# Fitting an antibody Fv to a PadR-domain protein

A surface that mixes polar side chains with exposed aromatic rings poses a double problem: a binder must cover the nonpolar patches while replacing the hydrogen bonds that polar groups made with water. An antibody Fv faced such a site on a transcription regulator PadR N-terminal domain-containing protein from Bacilli. All structures and binding outcomes here were predicted by computer, not measured.

Target: MTQKLTEMLKGVLEGLVLEIISHQETYGYEITKSLNTLGFTEVVEGTVYTILLRLEKDQLVTITKKPSEKGPMRKFYRLNAAGQTALTDFWTRWTFLTTQMTTIKQQLEATDHD

Starting Fv: VH: QVQLQESGPGLVKPSETLSLTCTVSGFSVRRAYLHWVRQAPGKGLEWLGVIYNYGITMYNTPFTSRLTISVDTSKNQFSLKLSSVTAADTAVYYCAREVNNVLQHWGQGTLVTVSS VL: EIVLTQSPDFQSVTPKEKVTITCRASQSIFNILHWYQQKPDQSPKLLIKHAIQLESGIPSRFSGSGSGTDFTLTINSLEAEDAATYYCQQSSKTPYTFGQGTKLEIK

Backbone model:
Amino acid sequence: MTQKLTEMLKGVLEGLVLEIISHQETYGYEITKSLNTLGFTEVVEGTVYTILLRLEKDQLVTITKKPSEKGPMRKFYRLNAAGQTALTDFWTRWTFLTTQMTTIKQQLEATDHD
Amino acid sequence: QVQLQESGPGLVKPSETLSLTCTVSGFSVRRAYLHWVRQAPGKGLEWLGVIYNYGITMYNTPFTSRLTISVDTSKNQFSLKLSSVTAADTAVYYCAREVNNVLQHWGQGTLVTVSS
Amino acid sequence: EIVLTQSPDFQSVTPKEKVTITCRASQSIFNILHWYQQKPDQSPKLLIKHAIQLESGIPSRFSGSGSGTDFTLTINSLEAEDAATYYCQQSSKTPYTFGQGTKLEIK
Repeated sequence: MTQKLTEMLKGVLEGLVLEIISHQETYGYEITKSLNTLGFTEVVEGTVYTILLRLEKDQLVTITKKPSEKGPMRKFYRLNAAGQTALTDFWTRWTFLTTQMTTIKQQLEATDHD
Repeated sequence: QVQLQESGPGLVKPSETLSLTCTVSGFSVRRAYLHWVRQAPGKGLEWLGVIYNYGITMYNTPFTSRLTISVDTSKNQFSLKLSSVTAADTAVYYCAREVNNVLQHWGQGTLVTVSS
Repeated sequence: EIVLTQSPDFQSVTPKEKVTITCRASQSIFNILHWYQQKPDQSPKLLIKHAIQLESGIPSRFSGSGSGTDFTLTINSLEAEDAATYYCQQSSKTPYTFGQGTKLEIK
């Protein structure tokens, strides 16, 4: 159960992290807090850090080190052009997936009730 | 109520820079994906480029060396500059706002003629 | 670059008939294909978004179908006011591209 849910979230969480970064320059703790507030309460900072390392390796983000409001120097993340392309691709695929899933569910329900 | 309105000179001389402004209301340019599209007389629609957050731009390939799209958040405007224009750049220019991968809202368009 | 090819380029049709316009993409664009209507001296007007979703305020005689590479705009029972040029447009990948257009005339 938990492993299957975690597997479903892998591709989705990266897209959500990209979306959060697209709204303002931010860092791992704030990203994790945003996800928790949106209902992803099981997401921990370590998971977000792993995603951020992948985004950095894939050259989807620009990094600036600077002080946060309450602490030491932190990596701040901003999308670059490749990151914006990846975000657009994520929502394109998500929109297709959700539309098809809804269509299948509605067609089966309509058949049962007609 | 979302509105977009193009403005700028209707006549531009060859080799000069075409400069247009899109003034918007009903949304903030700060959080919008903003596009320019043009249409030469009697021709189809041609996508020019987009500006995203943080000044990230993507331009259609023929225009990468001549086109600049920028945003002025204090005036809630965004603009187009196209350098080194020729008669081939004569067109109606539209600004547009993208919502959920759709060019959802369009300005009325403004004709720009490139002529001596 | 993703090329969108519309068919036909031009069609002269009688009112009340069914009209079908096709758009073929050079590679999969999933369902990120939109249809616009443009009348002379007007900006494009959105009809269908994401291949199948009718835009608010658009008559129900308009519908869209397809996904992947093959898409169709259908006008069921054509009205005189539907004389216009129709464009498909993809926004799955930059550069965004338009089909070459389909001009409909009323006989």

Numbering is sequential along each chain. Binder residues carry HC (heavy chain) or LC (light chain), and unprefixed residues are the target's. Each design was made from the baseline, the best design up to that point.

## HC M58D/N101L

HC Met58 lay against Ala81 and Gln84, while HC Asn101 grazed Thr88, Trp91 and Thr92. With both changes, the Fv was predicted to bind far more loosely, and the baseline stood. No reliable pose emerged to explain why.

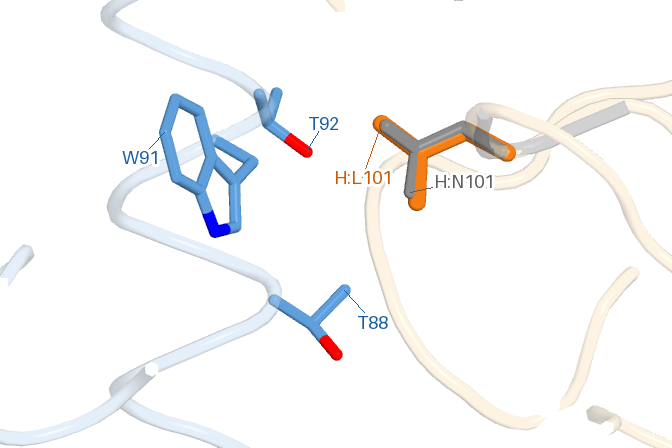
HC N101L overlaid on the earlier pose near Thr88, Trp91 and Thr92, with the old side chain gray, the new orange and target residues blue. Here and below, any dashes link polar atoms that lie close in one sampled model; the text follows the consensus of the predictions, so the two can differ.

## HC N53R/Y54Q

HC Asn53 hydrogen-bonded to the Ser22 backbone. HC Tyr54 bonded to the Gln24 and Glu25 backbones and leaned on Gln24 and Arg78. This variant was predicted to associate far more readily and became the baseline.

HC Arg53 formed a salt bridge with Glu19 and both hydrogen-bonded to and packed against Ser22 and His23. HC Gln54 touched Gln24 and bonded to Arg78 through its own backbone. Arginine's reach and charge plausibly helped, though neither change was tested alone.

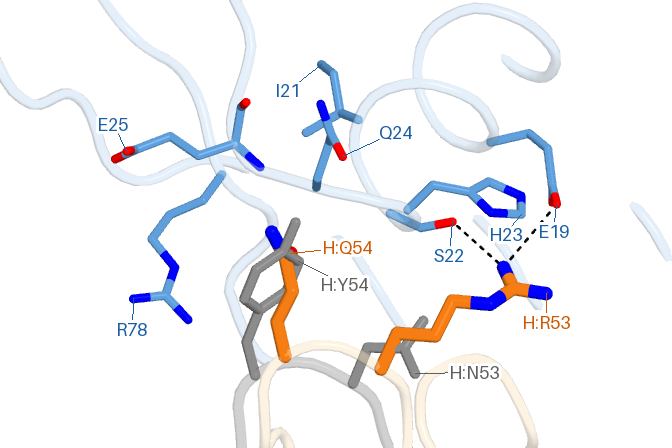
HC N53R/Y54Q with Glu19, Ser22, His23, Gln24 and Arg78.

## HC Q54L / LC N31H

HC Gln54 contacted Gln24 and Arg78, while LC Asn31 touched Phe96 and hydrogen-bonded to Thr99. According to the prediction, the pair made the Fv worse at holding the target, and it was dropped. Both replacements still packed, but the Thr99 hydrogen bond and the contact of LC His50 with Thr95 disappeared, possibly explaining the decline.

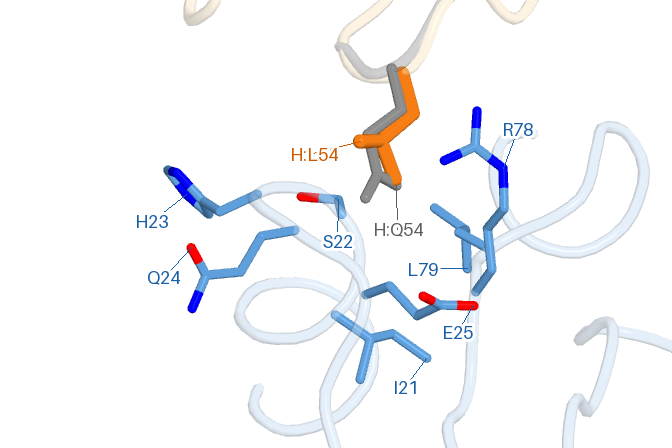
HC Q54L near Gln24 and Arg78.

## HC M58D/N101L on the N53R/Y54Q baseline

HC Met58 still rested on Ala81 and Gln84, and HC Asn101 skimmed Thr88, Trp91, Thr92 and Thr95. Introduced here, the pair improved predicted binding and was carried forward. HC Asp58 made no lasting contact, whereas HC Leu101 settled against Trp91 and Thr92. Leucine suits an indole surface, but the opposite result earlier suggests that the pair depended on anchoring by the altered CDR-H2.

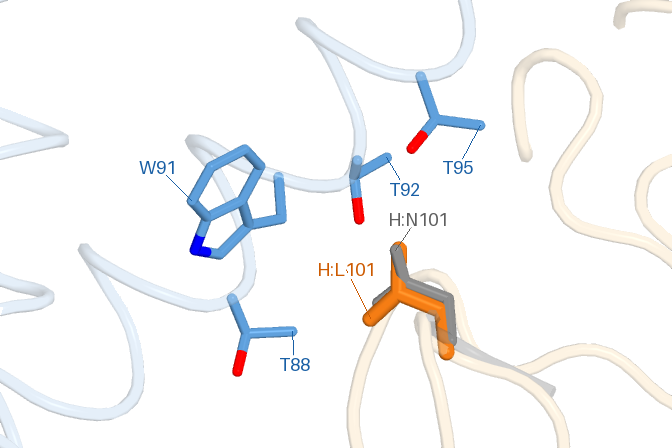
HC N101L beside Thr88, Trp91, Thr92 and Thr95.

## HC Y33F / LC F30D

HC Tyr33 hydrogen-bonded to Gln84, and LC Phe30 covered Thr92, Arg93 and Phe96. The computed effect was much weaker binding, so neither change was kept. The pose was uncertain; losing the hydroxyl or trading a ring for a carboxylate could each have been costly.

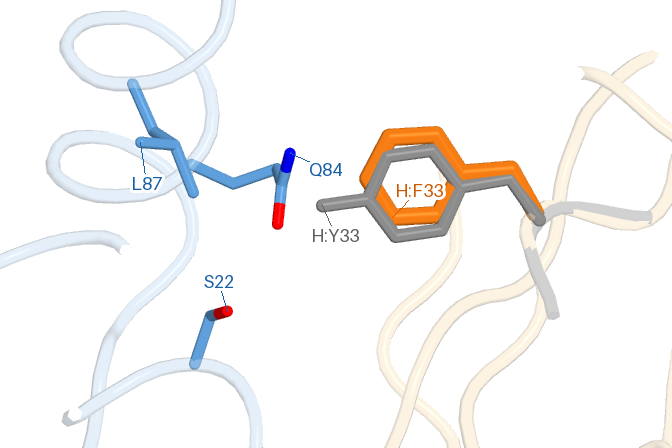
HC Y33F overlaid on the earlier pose near Ser22, Gln84 and Leu87.

## LC I32M/S92L

LC Ile32 touched Thr92 and Thr95, and the LC Ser92 backbone bonded to Thr92. Once changed, the Fv was predicted to bind about as before, and the baseline stayed. LC Met32 kept isoleucine's partners, but LC Leu92 only brushed Thr92 and LC Phe30 lost it. New bonds from HC Gln54 to the Ile21, Ser22 and Glu25 backbones may have compensated.

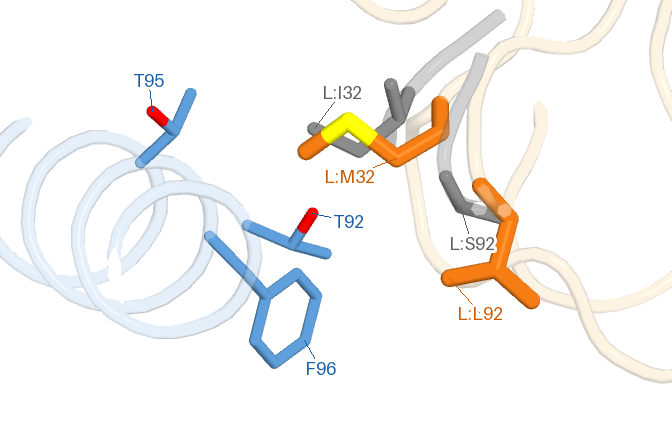
LC I32M/S92L with Thr92, Thr95 and Phe96.

## HC R31Q/L101I

HC Arg31 hydrogen-bonded to His23, and HC Leu101 sat against Trp91 and Thr92. The variant was expected to associate about as readily as the baseline and was not adopted. Both replacements preserved these contacts, suggesting that similar chemistry sufficed, although the LC Ser92 backbone bond was lost.

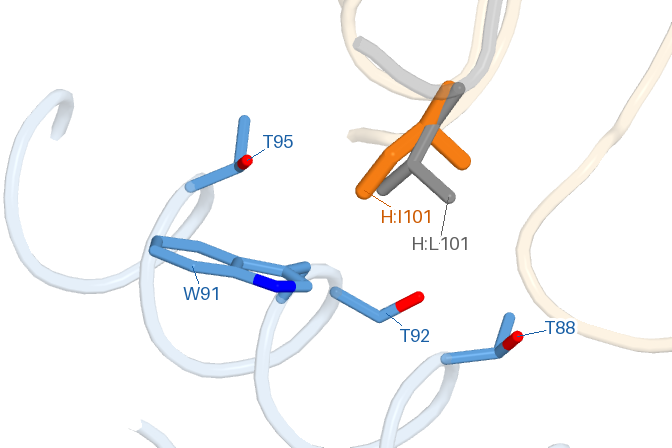
HC L101I near Trp91 and Thr92.

## HC Y33E/I56T

HC Tyr33 bonded to Gln84, and HC Ile56 spanned Leu79, Asn80, Ala81 and Gln84. In the prediction, these changes left the Fv far worse at holding the target, and they were discarded. HC Glu33 found no stable partner, and HC Thr56 retained only Ala81. Uncovering the Gln84 patch probably outweighed new contacts from HC Gln54 to Ile21 and Ser22.

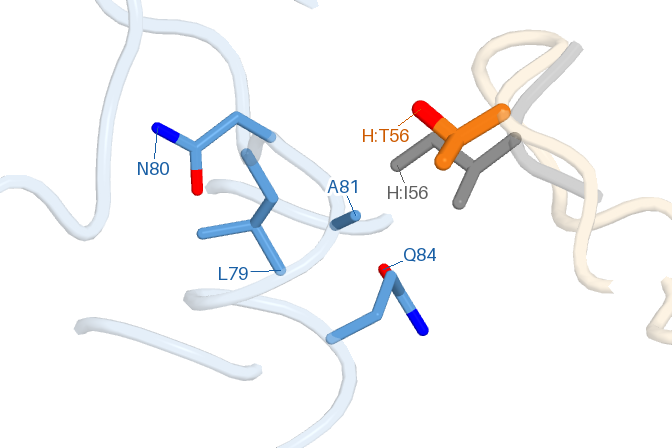
HC I56T with Leu79, Asn80, Ala81 and Gln84.

## HC Y52S/Q54E

HC Tyr52 rested on Gln84, and HC Gln54 met Gln24 and Arg78. Together the changes severely impaired predicted binding and were left behind. Without a dependable pose, the missing ring and the added negative charge both remained suspects.

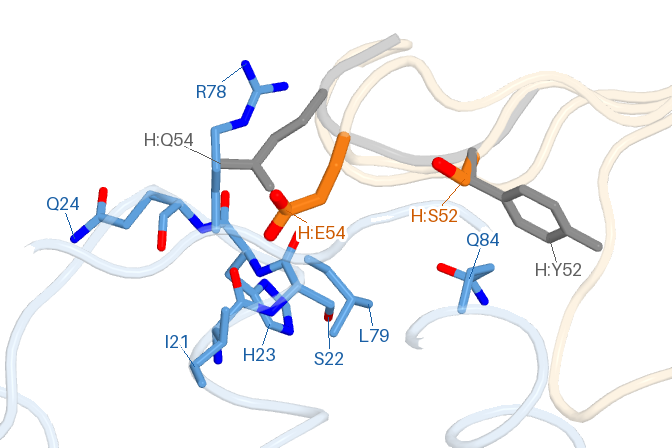
HC Y52S/Q54E overlaid on the earlier pose near Gln24, Arg78 and Gln84.

## HC R53S / LC N31Q

HC Arg53 engaged Glu19, Ser22 and His23, while LC Asn31 met Phe96 and Thr99. The expected effect was far weaker binding, and the baseline held. The Fv could not be placed confidently. Serine cannot supply the salt bridge, a plausible cause, but the longer LC amide may also have mattered.

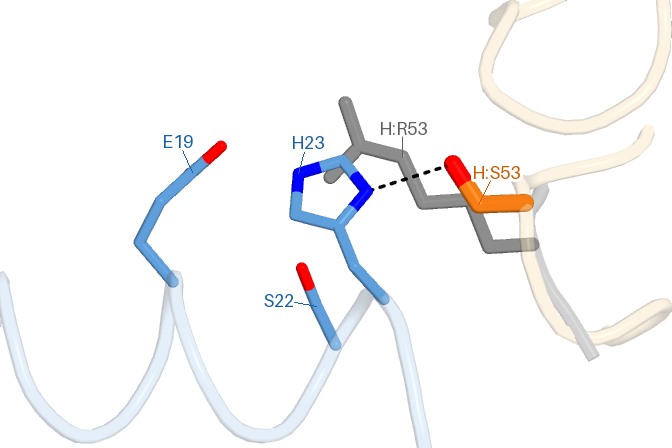
HC R53S with Glu19, Ser22 and His23.

## HC Q54W / LC H50Y

HC Gln54 contacted Gln24 and Arg78, and LC His50 lay on Thr95. With these substitutions, the modelled Fv bound more loosely, so neither was retained. LC Tyr50 kept Thr95, while HC Trp54 covered Gln24, Glu25 and Arg78 and bonded to the Ser22 backbone. However, packing was lost between HC Arg53 and Ser22, HC Ile56 and Leu79, and HC Leu101 and Thr92, as though added bulk had shifted the interface.

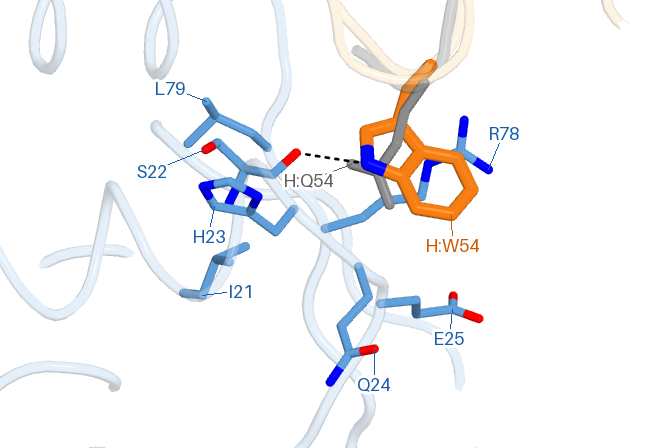
HC Q54W near Ser22, Gln24, Glu25 and Arg78.

## LC S91N

LC Ser91, in CDR-L3, made only glancing contact with Thr92. The variant was predicted to associate more readily and became the baseline. LC Asn91 had no persistent target contact, and the LC Ser92 backbone bond disappeared, so the contacts did not explain the gain.

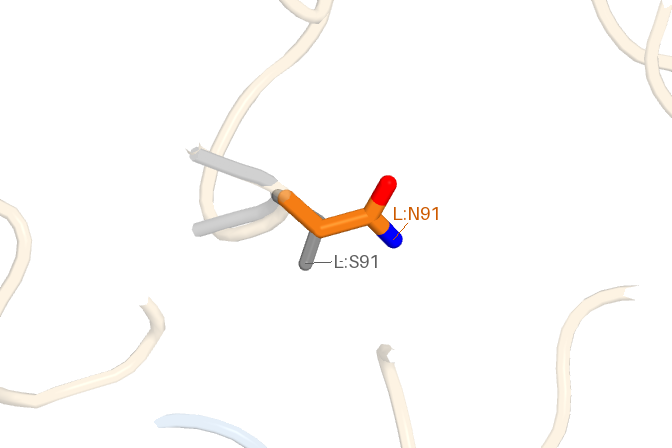
LC S91N, with no target residue close enough to draw.

## LC N31V/I32E

LC Asn31 touched Phe96 and bonded to Thr99, while LC Ile32 met Thr92 and Thr95. The prediction had this design holding the target less well, and it was set aside. LC Val31 packed against Thr95, Phe96 and Thr99 without the hydrogen bond, and LC Glu32 kept isoleucine's partners. The lost bond or a partly buried charge may have been responsible.

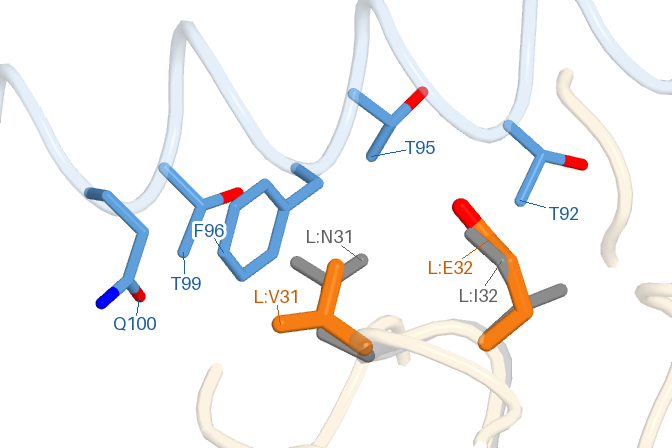
LC N31V/I32E with Thr92, Thr95, Phe96 and Thr99.

## HC Y52H / LC Q53L

HC Tyr52 leaned on Gln84, and LC Gln53 just reached Thr99. Introducing the pair impaired computed binding, leaving the baseline in place. HC His52 still touched Gln84, while LC Leu53 had no regular partner. A smaller ring may have covered Gln84 less well, though the contacts offered little explanation.

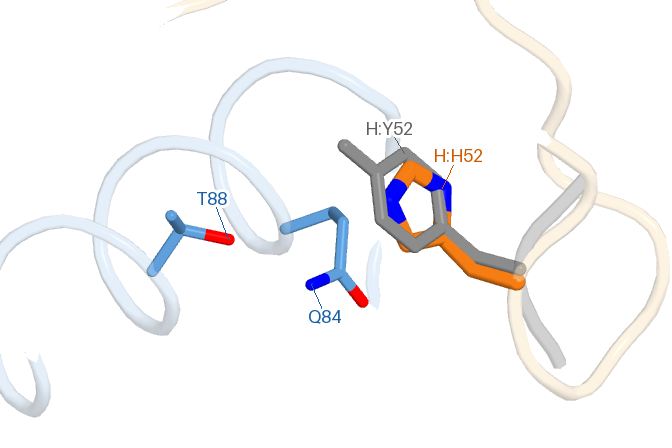
HC Y52H beside Gln84 and Thr88.

## HC Y33F / LC F30R

HC Tyr33 bonded to Gln84, and LC Phe30 lay against Thr92 and Phe96. The predicted result was much weaker binding, and the pair was dropped. No trustworthy pose emerged. Both HC Y33F designs also removed the LC Phe30 ring, so the two losses could not be separated.

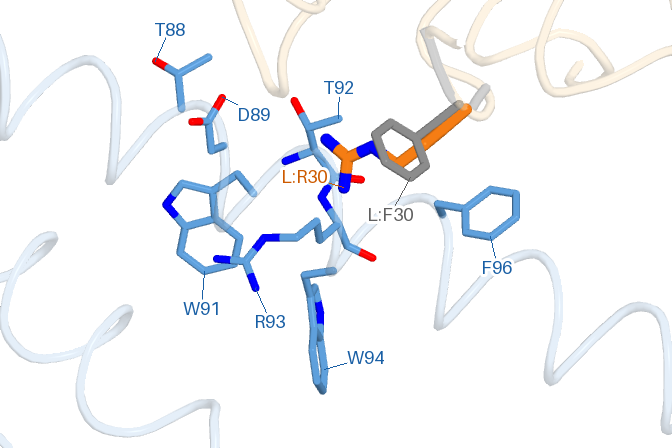
LC F30R overlaid on the earlier pose near Thr92, Arg93 and Phe96.

## HC L101N / LC S92Q

HC Leu101 packed against Trp91 and Thr92, while LC Ser92 grazed Thr88 and Thr92. Carrying both changes, the Fv was expected to bind more loosely, and the baseline remained. LC Gln92 rested on Thr92, but HC Asn101 merely skimmed the helix, consistent with Trp91 preferring a nonpolar partner.

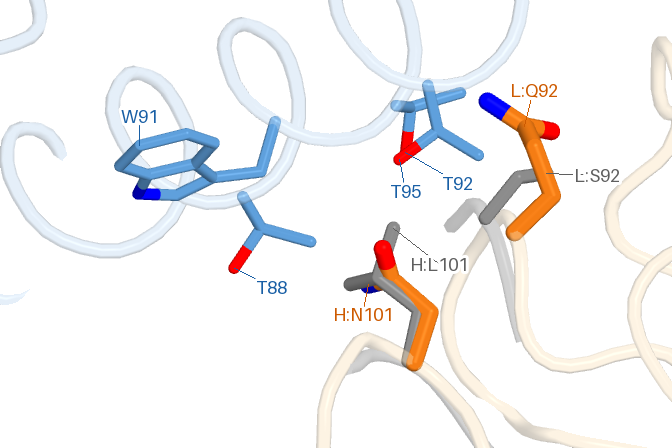
HC L101N / LC S92Q with Thr88, Trp91, Thr92 and Thr95.

## LC F30Y

LC Phe30 contacted Thr92 and Phe96. The variant was predicted to associate about as readily as the baseline and was not taken forward. LC Tyr30 kept both partners and added Arg93, suggesting that the hydroxyl was tolerated but offered little.

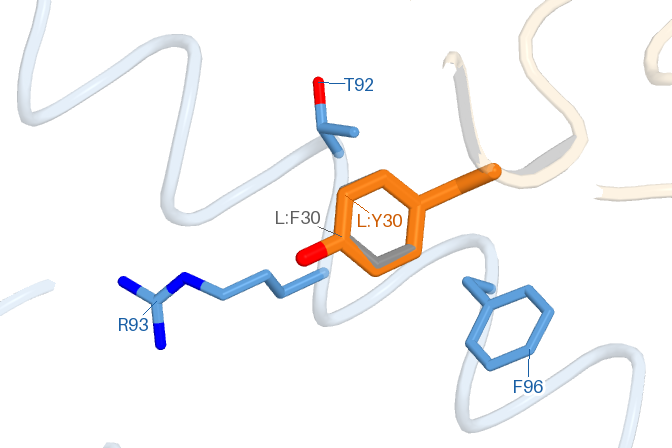
LC F30Y near Thr92, Arg93 and Phe96.

## HC N53R/Y54Q/M58D/N101L / LC S91N

This combination was the best overall. It was predicted to bind far better than the start, with moderate confidence in the modelled interface.

Final Fv: VH: QVQLQESGPGLVKPSETLSLTCTVSGFSVRRAYLHWVRQAPGKGLEWLGVIYRQGITDYNTPFTSRLTISVDTSKNQFSLKLSSVTAADTAVYYCAREVNLVLQHWGQGTLVTVSS VL: EIVLTQSPDFQSVTPKEKVTITCRASQSIFNILHWYQQKPDQSPKLLIKHAIQLESGIPSRFSGSGSGTDFTLTINSLEAEDAATYYCQQNSKTPYTFGQGTKLEIK

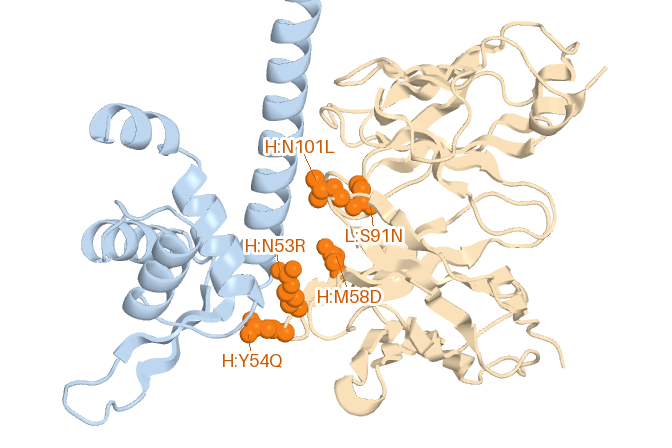
The final complex, with the target pale blue, the binder pale orange and side chains differing from the start as orange spheres.

## What this target wants

The predictions favored a long cation at HC 53, reaching Glu19, Ser22 and His23, with glutamine at HC 54 and a hydrogen-bonding side chain at HC 31. Around Gln84, they favored keeping HC Tyr33, HC Tyr52 and HC Ile56.

Along the helix from Trp91 to Thr99, they favored leucine or isoleucine at HC 101, an aromatic ring at LC 30, asparagine bonding to Thr99 at LC 31, and a nonpolar side chain at LC 32. LC Asn91 helped for reasons unseen, while HC Asp58 was never tested apart from HC Leu101.

Since most changes came in pairs, these preferences are largely inferred. The predictions argued against shrinking the side chains around Gln84, placing charge at LC 30 or LC 32, giving up the Glu19 salt bridge, and adding bulk that gains local contacts at the expense of packing elsewhere.